The target is a KTSC domain-containing protein from Photobacterium.

Target sequence: MIDWVIVSSDLIKKIGHDVTNDCLYIDFSQRDEYEVYANVSLYAFYHFSLATSIDEYYQQVIRSSYSLKH

Starting 80-residue minibinder: SDIEQLIELVRLKGKVIRERGITNPKIKDAFRSILELAEEAEEAEEEDEDEYEEDKDSVLHYIAEFVILYNQELAEEEEQ

Folding the sequences together gives this model.
Amino acid sequence: MIDWVIVSSDLIKKIGHDVTNDCLYIDFSQRDEYEVYANVSLYAFYHFSLATSIDEYYQQVIRSSYSLKH
Amino acid sequence: SDIEQLIELVRLKGKVIRERGITNPKIKDAFRSILELAEEAEEAEEEDEDEYEEDKDSVLHYIAEFVILYNQELAEEEEQ
Repeated sequence: MIDWVIVSSDLIKKIGHDVTNDCLYIDFSQRDEYEVYANVSLYAFYHFSLATSIDEYYQQVIRSSYSLKH
Repeated sequence: SDIEQLIELVRLKGKVIRERGITNPKIKDAFRSILELAEEAEEAEEEDEDEYEEDKDSVLHYIAEFVILYNQELAEEEEQ
């Protein structure tokens, strides 16, 4: 089960977390496909969701700190 | 300390709530509950590990609610 949060962001519409698998889902405003990142804890998810800039946190932290899953 | 970092981040968002004039009582109630439970968990940490774990779970419950409502308010403001 994925818990979704609608966010204020130019790039991202909503972010989601799957507690069972510790996966982060990112749904983009202009793209049809989700990105899925592995090994993202619930704590990291909430930290991301409360970032001052969702776009900057995604580009500077998420993309560099976690592995994109396929 | 991951939970402590989240609590501090929530505390900082209290300033944003005031500056933006957010009056939603559910957000304010969740915010207050997080801070009150965090104080209780800090007191329990050294003396009762089972109580600490229960307090931590309660804090996370309210953080989940706060995150949804807070971000919803920000997203609605951006659209206007």

Every structure and outcome here was computed by prediction, and none was measured in an assay.

The first step was V67M, in the binder's third helix, where the valine sat against target V5, Y46 and L50. With V67M, the binder was predicted to hold the target far less firmly. No reliable bound arrangement emerged, so the methionine's contacts were unknown. A compact valine probably suited the space among those three residues better than a long, flexible side chain did.

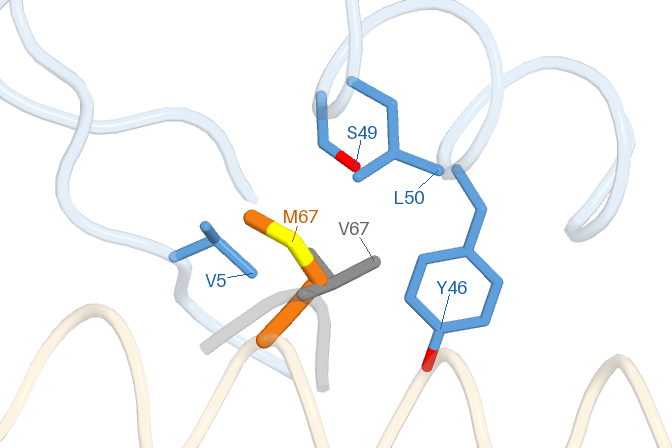
V67M near target V5, Y46, S49 and L50, with the old side chain in gray, the new one in orange and target residues in blue. Only one of the repeated predictions is pictured each time, with dashes for its possible hydrogen bonds; the text follows the consensus of the predictions, so the two can differ.

Next came V67R, replacing the same valine between target V5, Y46 and L50. The computed verdict was a large loss, again without a trustworthy pose. Arginine would have brought both extra length and a charge into a largely nonpolar site. Since uncharged methionine also fared badly, size may have been enough to explain it, and the starting design remained the baseline.

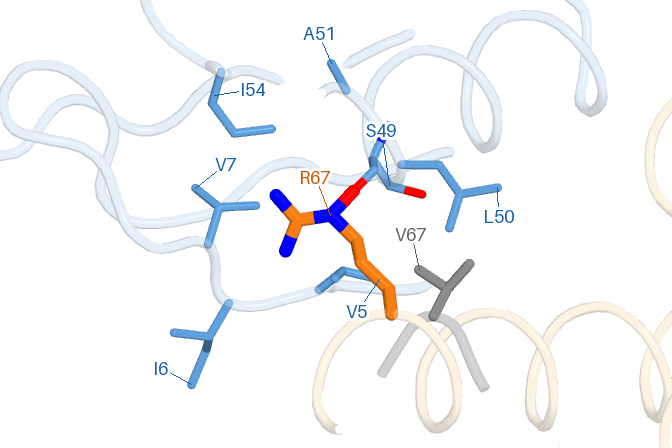
V67R with target V5, I6, V7, S49, L50, A51 and I54.

A75I changed an alanine farther along helix 3 that touched only target S8. Predicted binding improved greatly over the baseline. The isoleucine reached target I6 and V7 as well as S8, and binder K13 gained a hydrogen bond to target T52. The larger, branched side chain probably covered nonpolar surface that alanine could not reach, where the target's strand runs into a loop. A75I was carried forward.

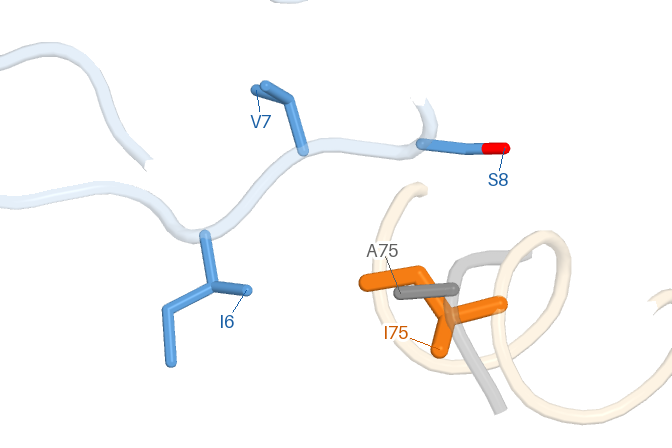
A75I beside target I6, V7 and S8.

I3L/A64G altered an isoleucine in helix 1 that leaned on target Y43 and an alanine in helix 3 that lay against target Y46. Once the pair was introduced, the design became a tighter binder in the prediction. L3 kept the Y43 contact, G64 only grazed Y46, and the backbone of binder L60 gained a hydrogen bond to Y46. Removing the alanine's methyl group may have let the tyrosine approach the helix backbone, but neither substitution was tested alone. Both joined the baseline.

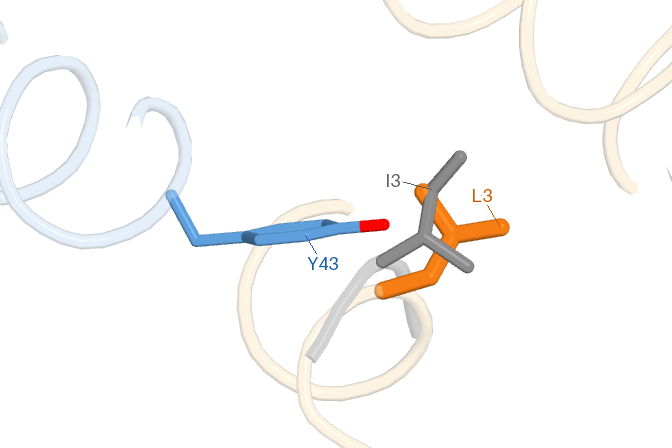
I3L beside target Y43.

L3K put a lysine in place of the new leucine, which rested on target Y43. This variant was flagged as probably much looser than the baseline. K3 made no lasting target contact, binder D2 lost Y43, and binder L6 lost both Y43 and Y46. Instead, binder L35 met those tyrosines and binder R32 hydrogen-bonded to the backbone of target L50. That suggested a different docking arrangement, perhaps because a charged residue could not replace the nonpolar cover on Y43. L3 stayed.

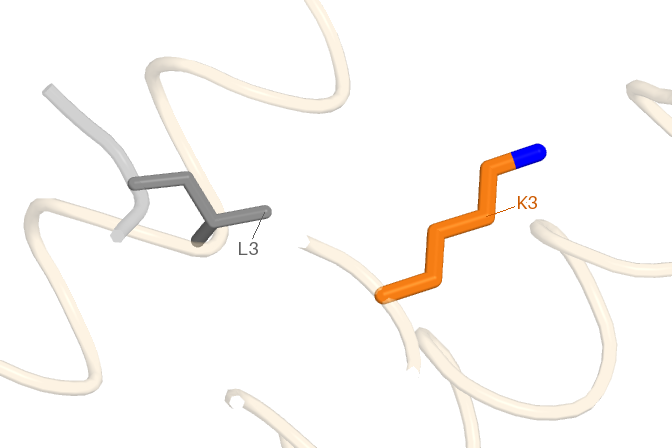
L3K, with the old binder laid onto the new pose and no target residue close enough to draw.

D2E/I63V changed a helix 1 aspartate touching target Y43 and a helix 3 isoleucine touching target Y46. With these, the modelled binder held the target about as firmly as before. Both new residues kept their partners, while the backbone of binder G64 gained a hydrogen bond to Y46 and binder L6 lost target H47. Each substitution preserved the side chain's character, which probably explained the tolerance. The baseline was unchanged.

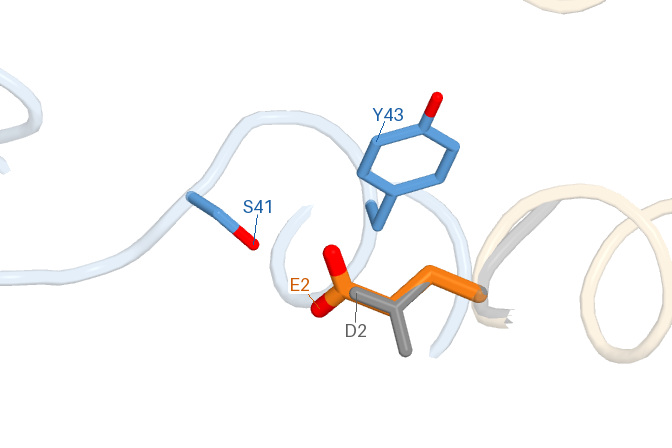
D2E with target S41 and Y43.

L74I involved a helix 3 leucine with no consistent target contact. The predicted verdict was neutral, and it was not kept. The isoleucine merely brushed target S8, apparently too little to matter, even though neighboring binder position 75 had responded so strongly.

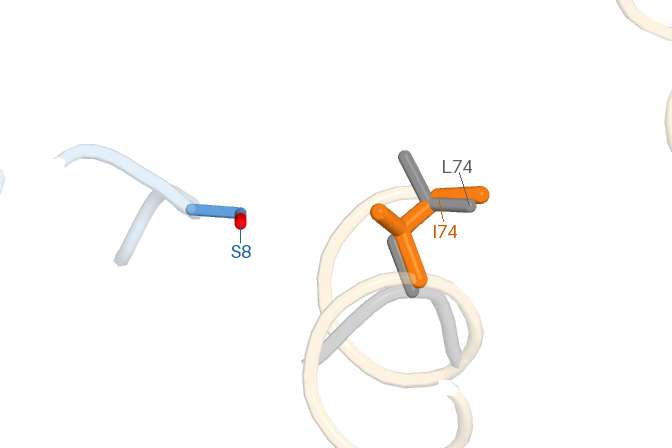
L74I near target S8.

D2E was then tried alone, on the aspartate next to target Y43. Computed binding held steady against the baseline. The glutamate made the same contact with the same charge, and its extra methylene seemed to add nothing, so D2 stayed.

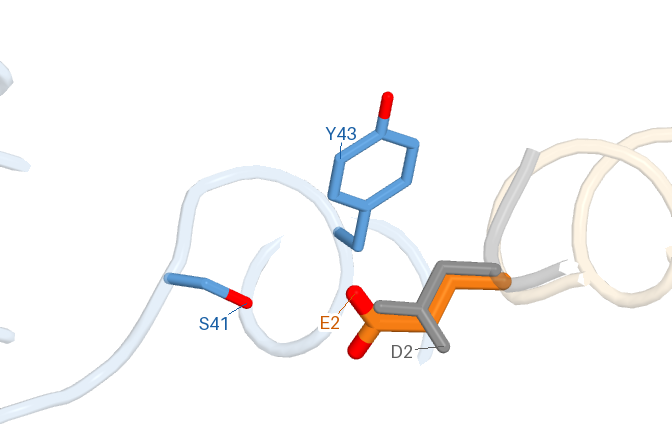
D2E on its own, with target S41 and Y43.

L9T/E78K replaced a helix 1 leucine that lay across target H47 and L50, and a glutamate near the end of helix 3 that hydrogen-bonded to target S8. The result was predicted to be neither a tighter nor a weaker binder. T9 still touched L50 and now hydrogen-bonded to H47, while K78 exchanged the S8 bond for a salt bridge with target D10. Both positions seemed to trade one interaction for another of similar worth, and the pair was not adopted.

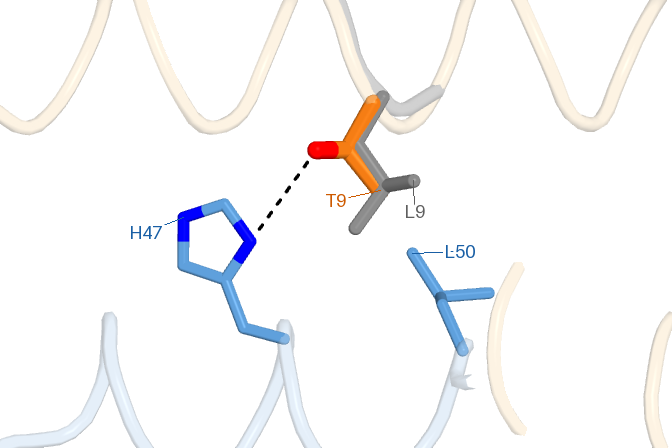
L9T, from the L9T/E78K pair, with target H47 and L50.

The following step was L9T alone, removing the leucine from target H47 and L50. Its predicted binding was probably indistinguishable from the baseline's. The threonine again hydrogen-bonded to H47 and stayed against L50. Histidine can accept either a polar or a nonpolar neighbor, so the hydroxyl may have made up for the lost bulk. L9 was retained.

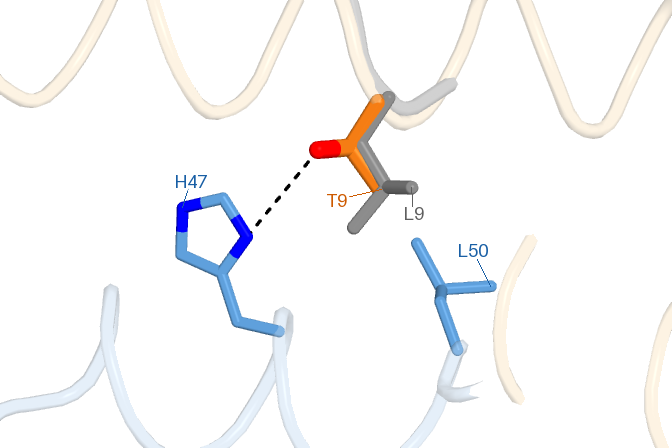
L9T on its own, with target H47 and L50.

I63V by itself shortened the isoleucine that lay against target Y46. The binder was expected to hold the target about as firmly, and I63 stayed. The valine still reached Y46. As with D2E/I63V, binder G64 gained a backbone hydrogen bond to Y46 and binder L6 lost target H47, which tied those shifts to I63V. The gain and the loss may have offset each other.

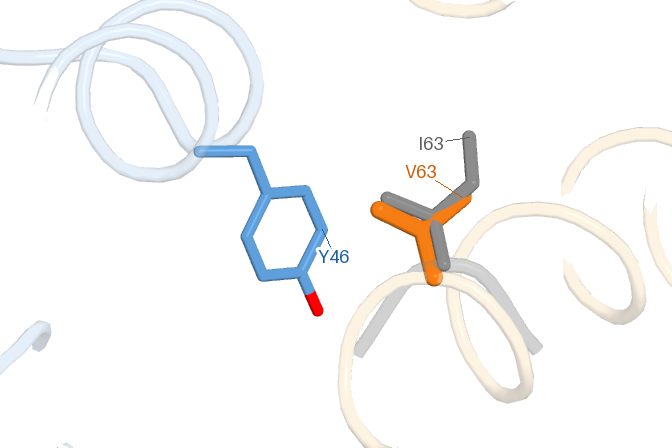
I63V beside target Y46.

I7V trimmed a helix 1 isoleucine that had no stable contact with the target. The computed verdict was neutral, leaving the baseline as it was. The valine did not engage the target either, so this small change away from the interface presumably had little to affect.

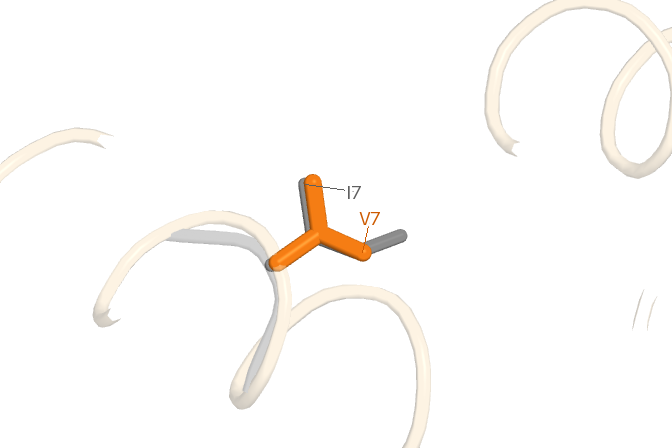
I7V, with no target residue close enough to draw.

E78K alone reversed the charge of the glutamate bonded to target S8. Predicted binding stayed level with the baseline. The lysine again formed a salt bridge with target D10 in place of the S8 bond. Near the end of a helix, water probably competes for either interaction, which would limit the value of the exchange. E78 stayed.

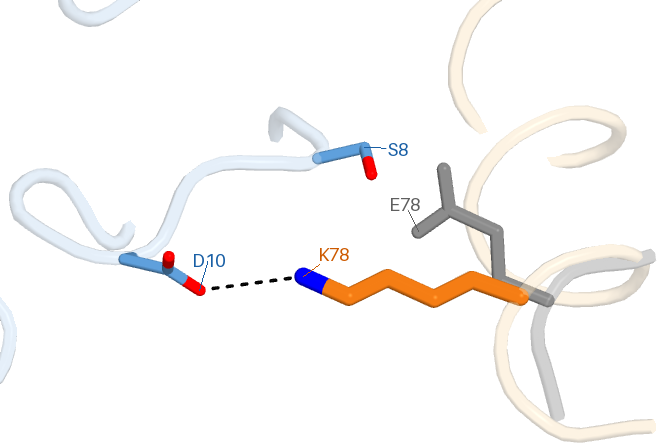
E78K with target S8 and D10.

L3I/L9V changed two helix 1 leucines, the first on target Y43 and the second on target H47 and L50. In the prediction, the design became neither tighter nor weaker, and the pair was left out. I3 kept Y43, while the shorter V9 kept L50 but no longer reached H47. Position 3 thus seemed content with either nonpolar isomer. That hinted that A64G had mattered more in the earlier pair, although the accompanying L9V left this uncertain.

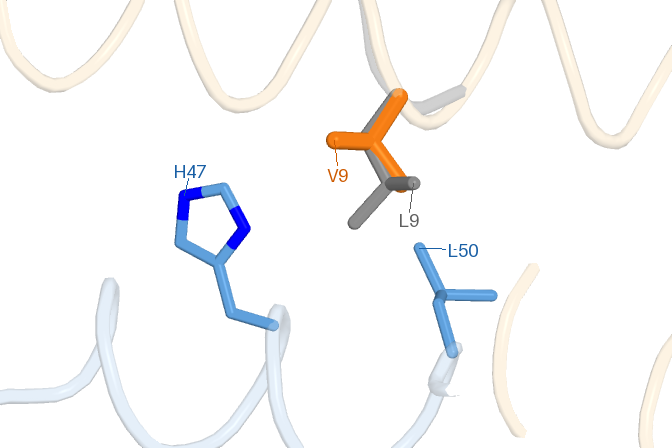
L9V with target H47 and L50.

K56E reversed the charge of a helix 3 lysine that only skimmed target Y43. It was flagged as probably looser than the baseline. The glutamate formed a hydrogen bond to Y43, but the bond from the backbone of binder L60 to target Y46 disappeared. The new interaction may have shifted the helix or the tyrosines enough to cost a more useful one. K56 was kept.

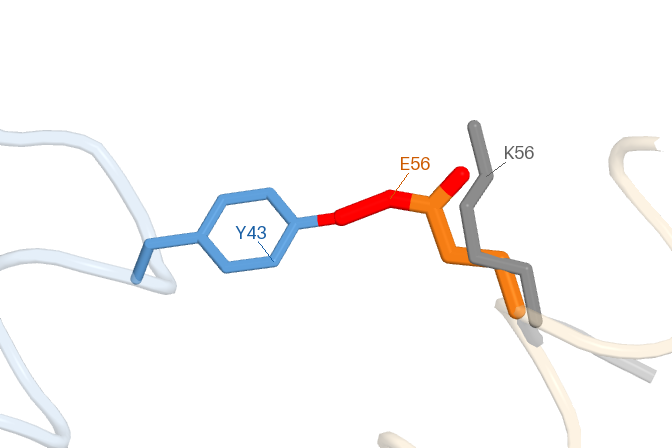
K56E beside target Y43.

E78Q removed the charge from the glutamate that hydrogen-bonded to target S8. With it, the modelled binder held on about as firmly as the baseline, which stayed in place. The glutamine preserved the S8 bond. Together with the lysine result, this suggested that position 78 did not need any particular charge.

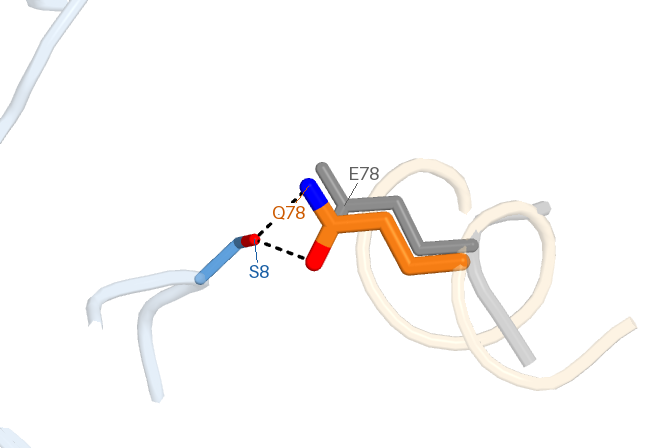
E78Q beside target S8.

L60K/V67I altered two helix 3 residues. L60 lay against target Y43 and Y46 and hydrogen-bonded to Y46 through its backbone, while V67 by now touched target V5, Y46, S49 and L50. The predicted verdict was a large loss, and neither substitution was kept. K60 retained Y43 and the backbone bond but lost its packing against Y46, whereas I67 kept all four partners. The lysine may have covered the tyrosines poorly, or the isoleucine may have crowded a site where longer residues had already fared badly. The two effects could not be separated.

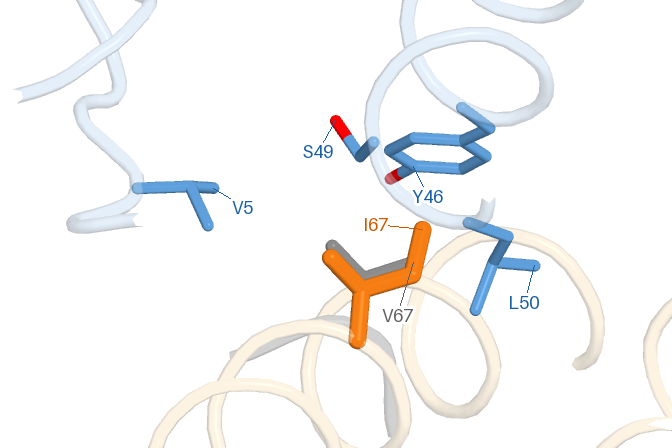
V67I with target V5, Y46, S49 and L50.

L6M/L9F replaced two helix 1 leucines, one spanning target Y43, Y46 and H47 and the other touching target H47 and L50. Computed binding held about even with the baseline. M6 and F9 kept the same partners. Binder G64 gained a backbone hydrogen bond to Y46, while binder L60 lost its packing on Y46 and binder V67 lost target S49. This face seemed able to accommodate other nonpolar shapes through small adjustments, without a net benefit, so the pair was not adopted.

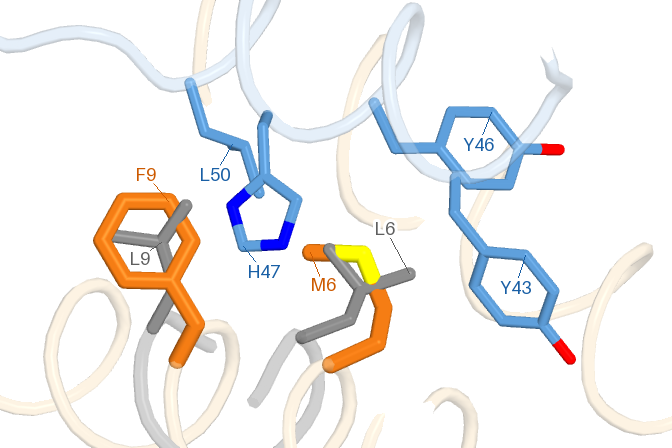
L6M and L9F with target Y43, Y46, H47 and L50.

The best design overall was therefore I3L/A64G/A75I, which had a confidently modelled interface and was predicted to bind far better than the start.

Final sequence: SDLEQLIELVRLKGKVIRERGITNPKIKDAFRSILELAEEAEEAEEEDEDEYEEDKDSVLHYIGEFVILYNQELIEEEEQ

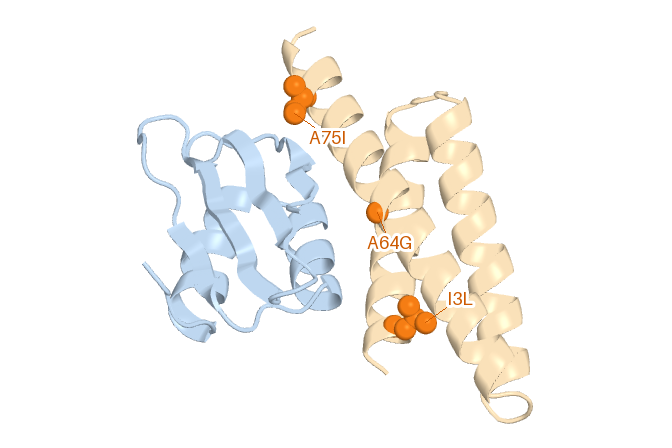
The whole final complex, with the target in pale blue, the binder in pale orange and the side chains that differ from the start as orange spheres.

For this target, the predictions favored a mostly nonpolar binder face over the helix bearing Y43, Y46, H47 and L50, extending to target V5 through S8. Binder positions 3, 6, 60 and 63 covered the two tyrosines with aliphatic side chains, and F66 and Y70 lay against target L50. Position 67 did best as a compact valine, while position 75 did much better with isoleucine than alanine, reaching target I6 and V7. Glycine at 64, introduced together with L3, accompanied a backbone hydrogen bond to target Y46. Binder K13 supplied hydrogen bonds to target T52 and the L50 backbone, and binder N71 to the backbone of target S49, though neither was varied.

The predictions left room for leucine, threonine, valine or phenylalanine at binder position 9, either acidic residue at 2, and glutamate, glutamine or lysine at 78. They disfavored methionine or arginine at 67, lysine at 3, glutamate at 56 and the L60K/V67I pair. Overall, they favored well-fitted nonpolar coverage, and a new hydrogen bond or salt bridge was no guarantee of tighter predicted binding.